Substitutions in an antibody Fv against ribonuclease M5

Our target is an archaeal ribonuclease M5: MDYEQTLEELEEVLTELREENKTVPIIVEGDKDIAALRKLEMPGEIIRFNKGRSVPDFCDIIAQKHKNIILLTDWDWRGNRLCLSIKKHLENYVNCNLKYREVFTKRSICRTVEGLPSWIETLKNKIHPE

Our starting design is this antibody Fv: VH: QVQLVQSGAEVKKPGASVKVSCKASGYTIKYYRTNWMRQAPGQGLEWMGWIHGFFELTKYADKFQGRVTFTLDTSISTAYMELSRLRSDDTAVYYCARLPLFLGPDDHYWGQGTLVTVSS VL: DVVMTQSPLSLPVTLGQPASISCRSSQSLLDSDGNTLLHWYLQKPGQSPQLLIYKVSNRASGVPDRFSGSGSGTDFTLKISRVEAEDVGVYYCMQTTHYPYTFGQGTKLEIK

In silico complex, binder last:
Amino acid sequence: MDYEQTLEELEEVLTELREENKTVPIIVEGDKDIAALRKLEMPGEIIRFNKGRSVPDFCDIIAQKHKNIILLTDWDWRGNRLCLSIKKHLENYVNCNLKYREVFTKRSICRTVEGLPSWIETLKNKIHPE
Amino acid sequence: QVQLVQSGAEVKKPGASVKVSCKASGYTIKYYRTNWMRQAPGQGLEWMGWIHGFFELTKYADKFQGRVTFTLDTSISTAYMELSRLRSDDTAVYYCARLPLFLGPDDHYWGQGTLVTVSS
Amino acid sequence: DVVMTQSPLSLPVTLGQPASISCRSSQSLLDSDGNTLLHWYLQKPGQSPQLLIYKVSNRASGVPDRFSGSGSGTDFTLKISRVEAEDVGVYYCMQTTHYPYTFGQGTKLEIK
């Protein structure tokens, strides 16, 4: 893995994500993912998937309030399935942006949003060990 | 409107230091690389390095390592370049800039330049 | 350091005629992801450089379509299909694939 190039791509993606999040909510799986995104200085609304609701019920709530969302469920097997299910239920009503998730899947050895801050610190240490 | 505004021209003697400022408006300077370049009179452009506030990283071109320091004051949206032990061949116009990154939009902005003259 | 060599260094052109500038790098500018980070700048008299072309062939916003870039590996070309008076200045190629980032020597375009 080219660590410097990986950090450059994450730099661009995080900057774009911060800008879009000013007006577009990010959908995540859990509270630790919210905390991770706040460490990454996301300024806007972050919505946790409510495990007490079915995917259709959660999506109905989202569609009532929002026309655009950013999907950032974890990129492990369970998070991939949740992402596809939410997208399927919402794609005719809400613009679902997955581009940031796709970059994180490609460029991260971590499999969760929660892991992103630690992964970035690892990249910095690989490039500038001291 | 994105804009980079640099400090005014300076005249220095050999052995002195100079500190050039670069104030960014229209964006959050912390989240972008601020690059520094210079251009000697009648010559081409030379890259000196960059600083990134959020990652707390700097990169210096080897030629300037040990003589140049980049700093950032995010509270006033200003980047600084300090070049020490000045020589007459450091006479140049110094620029701060945002350069294209390989994946994002082609956002590019250059300051107006700061002439630093080093003469005895 | 990657050496960027431009040709010609001086380019007098008649208004309305085409112009072509060559840039050669001492190393391949292809990165590990398949991107070629070669850019073209124009520095008009008394101004800061302005981006014309990024990543070989992509025109920057607001740049007329008479400007085009091409090339791969180590050999790159900037073309102007019909030179206008506002195109006067010094053209630089720049690479950002390898540290340190380096520029060509510049090509001074003038109207004859």
């Amino acid at each position: 893995m080219d660590y410097e190039q990986t950090l450059e791509e994450l730099e661009e993606v995080l900057t774009e994500l911060r800008e879009e999040n000013k007006t577009v909510p990010i959908i995540v799986e859990g509270d630790k993912d919210i905390a991770a995104l706040r460490k990454l200085e996301m300024p806007g609304e972050i919505i946790r998937f409510n495990k007490g609701r079915s995917v259709p019920d959660f999506c109905d709530i989202i569609a009532q309030k929002h026309k655009n969302i950013i999907l950032l469920t974890d990129w492990d097997w369970r998070g991939n399935r949740l992402c596809l299910s939410i997208k399927k239920h919402l794609e005719n009503y809400v613009n679902c942006n997955l581009k940031y998730r796709e970059v994180f899947t490609k460029r991260s050895i971590c499999r969760t949003v929660e892991g992103l801050p630690s992964w970035i610190e690892t990249l910095k240490n690989k490039i500038h060990p001291e | 409107q994105v804009q980079l505004v640099q400090s005014g021209a300076e005249v220095k003697k050999p052995g002195a230091s100079v500190k050039v400022s670069c104030k960014a408006s229209g964006y959050t300077i912390k989240y972008y690389r601020t690059n520094w370049m210079r251009q000697a009179p009648g010559q081409g452009l030379e890259w000196m390095g960059w600083i990134h506030g959020f990652f707390e990283l700097t990169k210096y071109a080897d030629k300037f390592q040990g003589r140049v320091t980049f700093t950032l004051d995010t509270s006033i949206s200003t980047a600084y370049m300090e070049l020490s032990r000045l020589r007459s061949d450091d006479t140049a116009v110094y620029y701060c800039a945002r350069l294209p990154l390989f994946l994002g939009p082609d956002d590019h902005y250059w300051g107006q330049g700061t002439l630093v003259t080093v003469s005895s | 350091d990657v050496v960027m060599t431009q040709s010609p260094l001086s380019l007098p052109v008649t208004l309305g005629q085409p112009a072509s500038i060559s840039c050669r790098s001492s190393q391949s500018l292809l990165d590990s992801d398949g991107n070629t980070l070669l850019h073209w700048y124009l520095q008009k008299p008394g101004q800061s450089p302005q981006l014309l072309i990024y990543k070989v062939s992509n025109r920057a916003s607001g740049v007329p379509d008479r400007f085009s870039g091409s090339g791969s590996g180590t050999d790159f070309t900037l073309k102007i299909s019909r030179v206008e008076a506002e195109d006067v200045g010094v053209y630089y190629c720049m690479q950002t694939t390898h540290y340190p980032y380096t520029f060509g020597q510049g090509t001074k375009l003038e109207i004859k």

The site is largely helical and rich in glutamate, including target E8, E9, E11, E12 and E41, with hydrophobic L7, L14, L40 and I120 alongside. Numbering runs sequentially along each chain. Binder residues are marked VH or VL, and unmarked residues belong to the target. Every structure and outcome here is computed rather than measured.

Design 1. We begin with VH F54->K in CDR-H2, where the phenylalanine rests against target L40 and E41. The variant is predicted to perform far worse than the start, and no reliable pose emerges. Lysine could in principle pair with E41, but the ring's hydrophobic contact probably matters more.

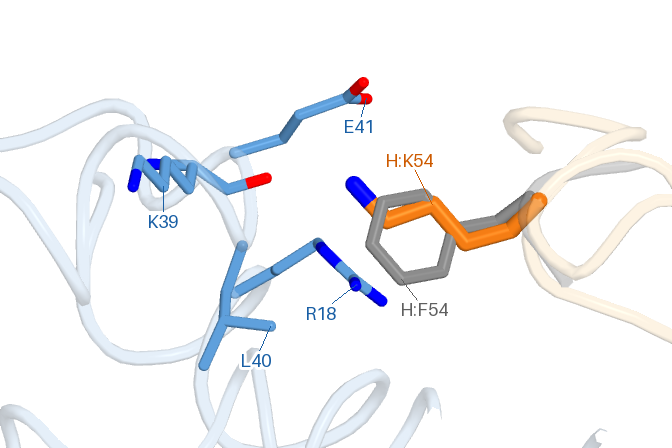
VH F54->K overlaid on the earlier pose near target R18, K39, L40 and E41, with the old side chain gray, the new one orange and target residues blue. These views use one predicted model apiece and draw its polar contacts as dashes; the text goes by what most predictions agree on, which may be fewer bonds.

Design 2. In CDR-H1, VH R33->Y replaces an arginine that forms salt bridges with target E8 and E11. When it is introduced, the modelled complex is far weaker. The binding geometry becomes uncertain, plausibly because a neutral ring cannot balance those carboxylates.

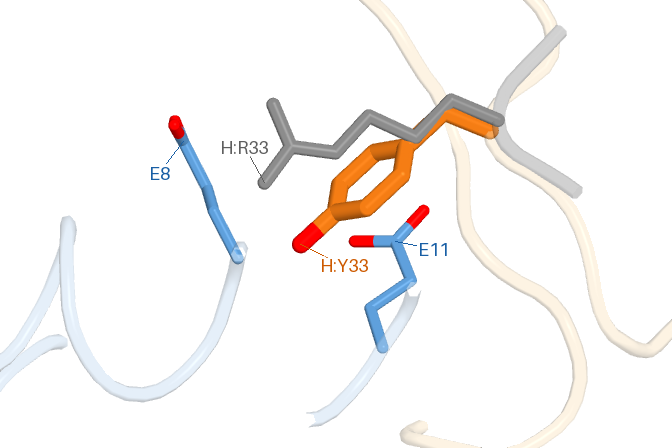
VH R33->Y overlaid on the earlier pose near target E8 and E11.

Design 3. Next door, VH Y32->K replaces a ring lying against target T15. In silico, this should raise affinity, and we carry it forward. The lysine only grazes E11 and T15, while VH F55 gains contact with L10 and VH H52 loses its hydrogen bond to E11. These contacts offer no clear explanation.

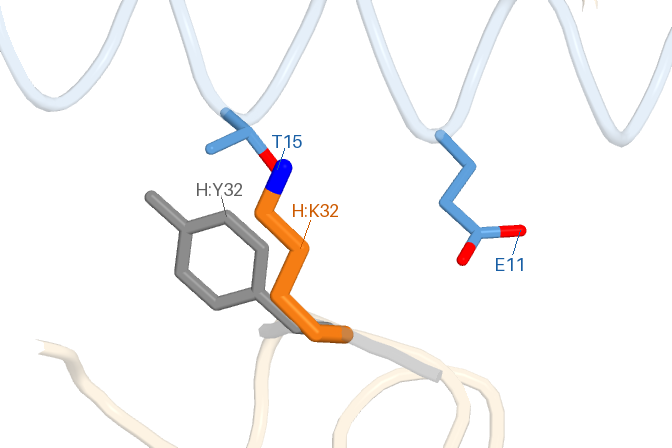
VH Y32->K beside target E11 and T15.

Design 4. VH L57->S shortens a CDR-H2 side chain that leans on target K124 and H128. If we introduce it, we expect much looser binding. The model settles on no dependable pose; small, polar serine presumably cannot supply leucine's nonpolar surface.

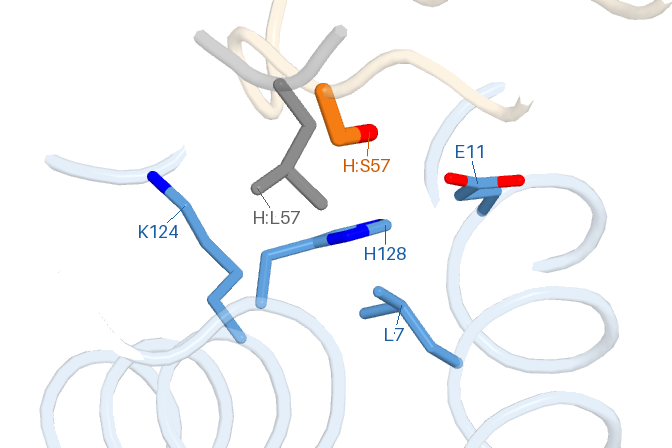
VH L57->S with target L7, E11, K124 and H128.

Design 5. Turning to CDR-L1, VL D31->H replaces an aspartate that touches and hydrogen-bonds to target Q5. The computed call is neutral, so we keep aspartate. Histidine still touches Q5 without the hydrogen bond, and VL D33 loses its salt bridge to R107, suggesting that neither bond is decisive.

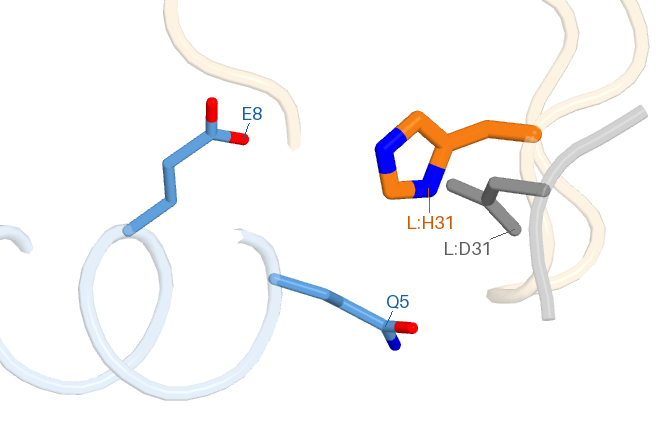
VL D31->H beside target Q5 and E8.

Design 6. Now we combine VH K32->Y with VH L101->I in CDR-H3. The lysine skims target E11 and T15, and the leucine sits against E12. Predicted association seems to deteriorate relative to the best design so far. Tyrosine regains T15, but isoleucine leaves E12 and only brushes E8. Undoing design 3 may contribute, as may isoleucine's different branching.

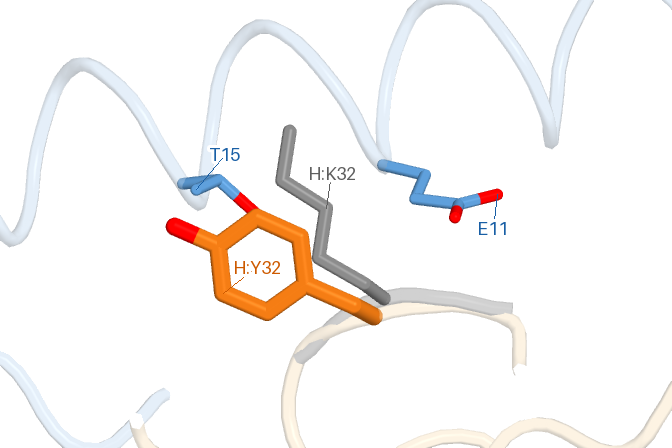
VH K32->Y beside target E11 and T15.

Design 7. VH Y31->T removes a CDR-H1 tyrosine that lies against target R18 and E41, hydrogen-bonds to E41 and has a backbone hydrogen bond with T15. The variant is predicted to perform far worse than the best design so far. We have no trustworthy pose, but threonine is probably too short to replace the ring.

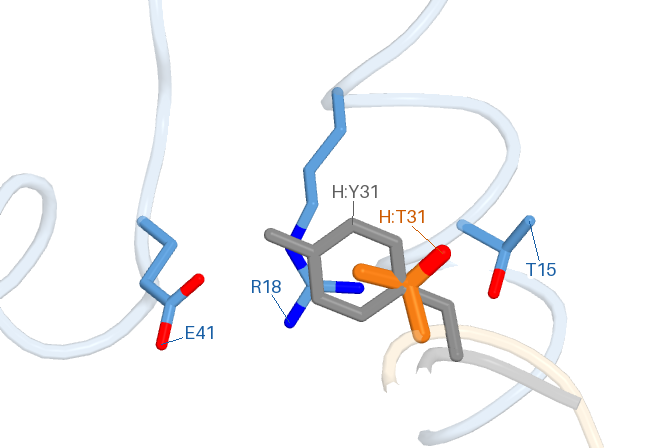
VH Y31->T with target T15, R18 and E41.

Design 8. VH R33->N replaces the arginine paired with target E8 and E11. With asparagine introduced, the computed complex is far weaker and its arrangement unresolved. A large and a small neutral replacement now fare alike, which points to a need for arginine's charge and reach.

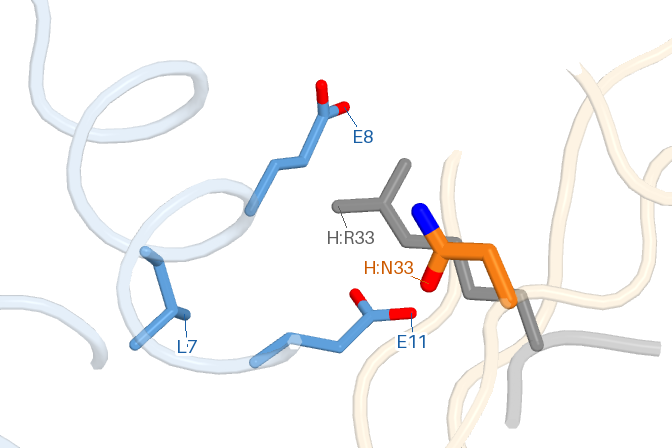
VH R33->N with target L7, E8 and E11.

Design 9. VH F54->N puts a small amide where the ring meets target L40 and E41. In silico, this should lower affinity sharply. The Fv cannot be placed with confidence. As with lysine, the likely cost is losing hydrophobic cover over L40.

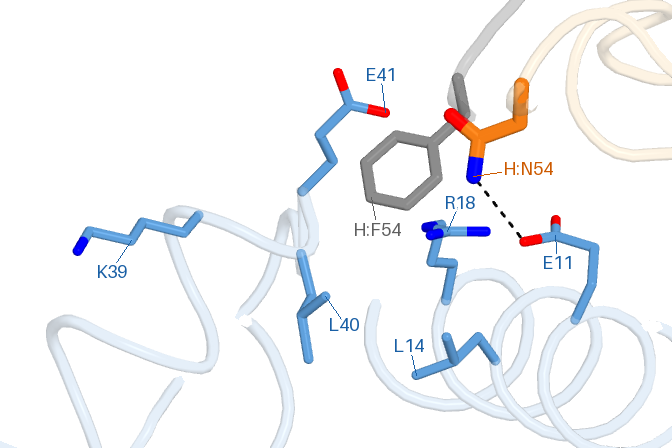
VH F54->N with target E11, L14, R18, K39, L40 and E41.

Design 10. In CDR-H3, VH F102->R replaces a ring lying across target Q5, E8 and E9, with a backbone hydrogen bond to E12. If we introduce it, we see tighter predicted binding, making this the best design so far. Arginine keeps Q5, E8 and the backbone bond and adds a salt bridge to E8, while VH K59 pairs with E4. A positive side chain seems better matched to this acidic helix.

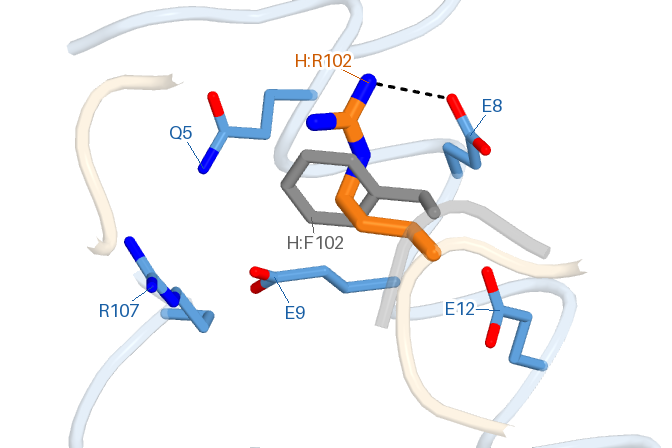
VH F102->R with target Q5, E8, E9, E12 and R107.

Design 11. We pair VH Y31->T with VL S32->N in CDR-L1. The tyrosine engages target T15, R18 and E41, and the serine hydrogen-bonds to Q5. The computed call is strongly unfavorable. The pose shifts, threonine holds only R18, and asparagine finds no lasting partner. Given design 7, threonine alone could account for the drop.

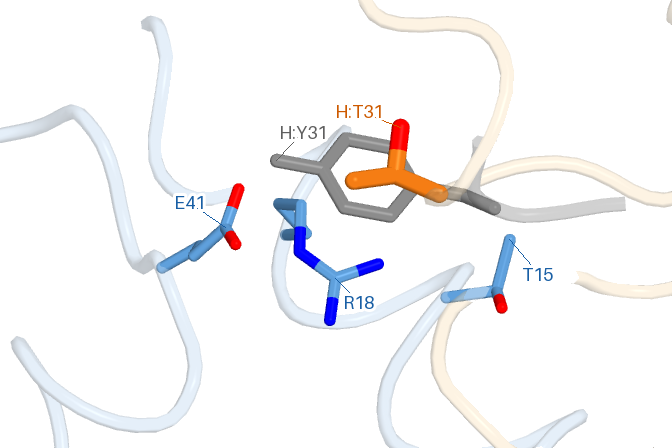
VH Y31->T beside target T15, R18 and E41.

Design 12. VH Y31->D changes that same tyrosine, with its contacts to target T15, R18 and E41. Modelled association seems to deteriorate. Aspartate keeps the backbone bond with T15 and forms a salt bridge to R18, but loses E41. The new charge pair apparently does not repay what tyrosine provides.

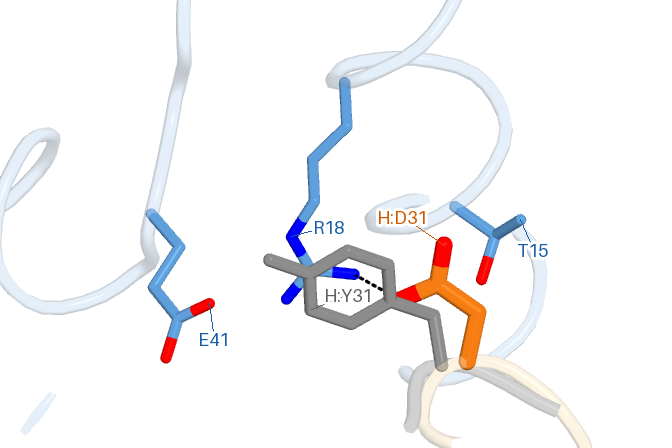
VH Y31->D beside target T15, R18 and E41.

Design 13. VH Y31->Q and VH F54->D replace both rings flanking target E41, which between them also touch T15, R18 and L40. The variant is predicted to perform far worse than the best design so far. Glutamine retains R18 and E41, but the pose shifts, aspartate sits near E41, and VH K30 loses its salt bridge there. Charge repulsion and lost aromatic packing may both contribute.

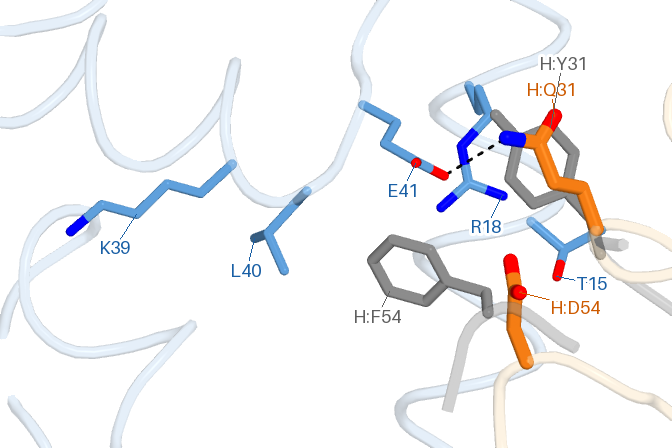
VH Y31->Q and VH F54->D with target T15, R18, K39, L40 and E41.

Design 14. We combine VH K32->Y, where lysine now rests on target T15, with VL N35->R, where the CDR-L1 asparagine has no stable contact. With both introduced, the predicted complex is tighter, and both go forward. Tyrosine keeps T15, arginine pairs with E9 despite nearby R107, and VL S32 gains a backbone hydrogen bond with Q5. Positive charge near E9 may help, but neither substitution is tested alone in this background.

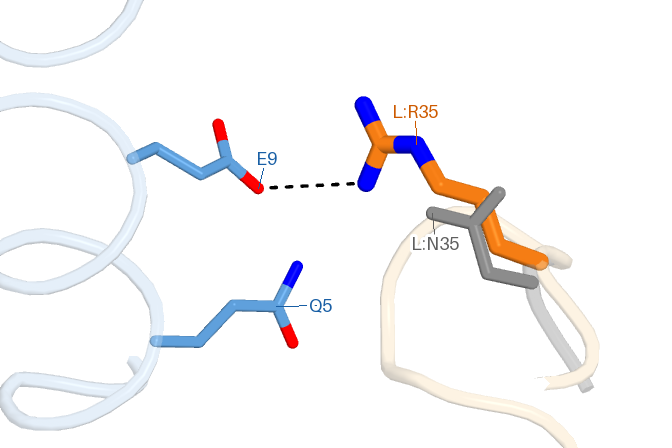
VL N35->R beside target Q5 and E9.

Design 15. VH L101->Q makes the side chain against target E12 polar. In silico, this should leave affinity about the same, so leucine stays. Glutamine also rests on E12, suggesting that the contact, which isoleucine loses, matters more than hydrophobicity.

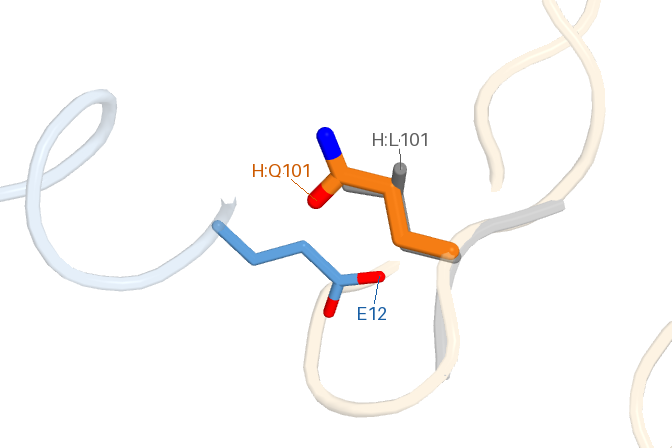
VH L101->Q beside target E12.

Design 16. In CDR-H2, VH H52->K replaces a histidine that touches and hydrogen-bonds to target E11. If we introduce it, we expect much looser binding. Lysine forms a salt bridge to E11 and a hydrogen bond to T15, yet VH R102 loses Q5 and E8, including its salt bridge. Accommodating lysine seems to disturb CDR-H3.

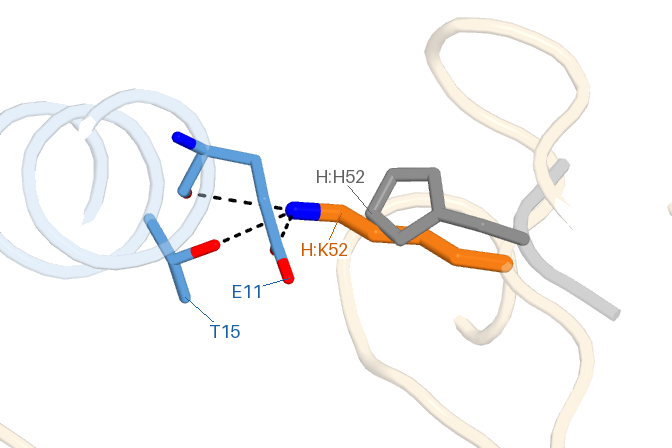
VH H52->K beside target E11 and T15.

Design 17. VL R35->K replaces the arginine that pairs with target E9 near R107. The computed call is neutral, and arginine stays. Lysine sits near K106 and makes no bridge to E9, so that particular bridge appears dispensable.

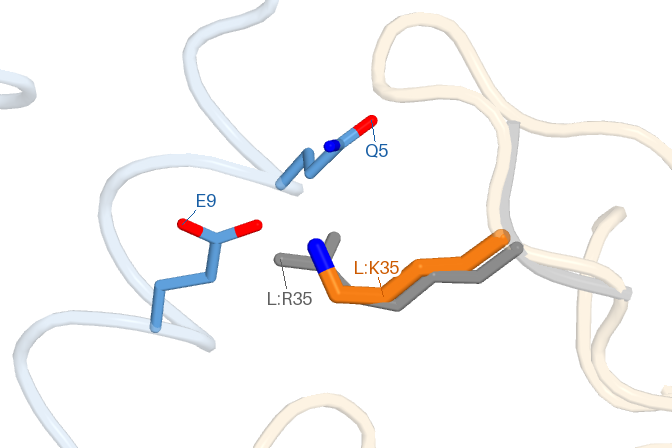
VL R35->K beside target Q5 and E9.

The best overall is design 14, which differs from the start by VH F102->R and VL N35->R and is predicted to bind far better: VH: QVQLVQSGAEVKKPGASVKVSCKASGYTIKYYRTNWMRQAPGQGLEWMGWIHGFFELTKYADKFQGRVTFTLDTSISTAYMELSRLRSDDTAVYYCARLPLRLGPDDHYWGQGTLVTVSS VL: DVVMTQSPLSLPVTLGQPASISCRSSQSLLDSDGRTLLHWYLQKPGQSPQLLIYKVSNRASGVPDRFSGSGSGTDFTLKISRVEAEDVGVYYCMQTTHYPYTFGQGTKLEIK

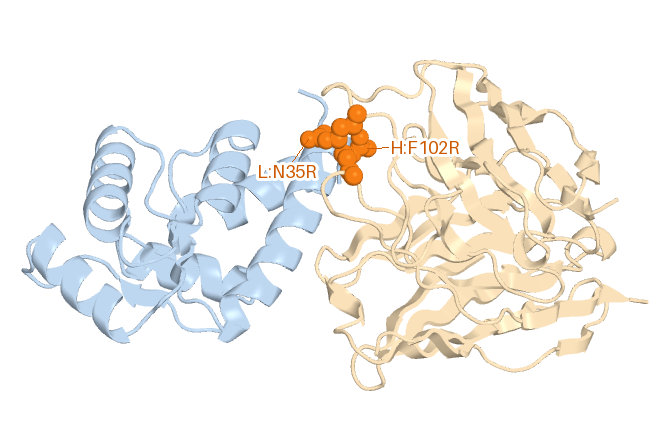
The final complex, with the target pale blue, the Fv pale orange, and the side chains from VH F102->R and VL N35->R as orange spheres.

So what does this target want? The predictions favor arginine at VH 33 and VH 102, facing target E11 and E8. They favor aromatic VH Y31 and VH F54 around R18, L40 and E41, with VH H52 on E11 and hydrophobic VH L57 against K124. There is latitude for leucine or glutamine at VH 101 and arginine or lysine at VL 35, while the choice at VH 32 remains unsettled.

They disfavor neutralizing VH R33 or trading VH Y31, VH F54 or VH L57 for small polar or charged side chains. And even on this acidic surface, they disfavor lysine at VH 52, where a new salt bridge comes at the expense of existing contacts.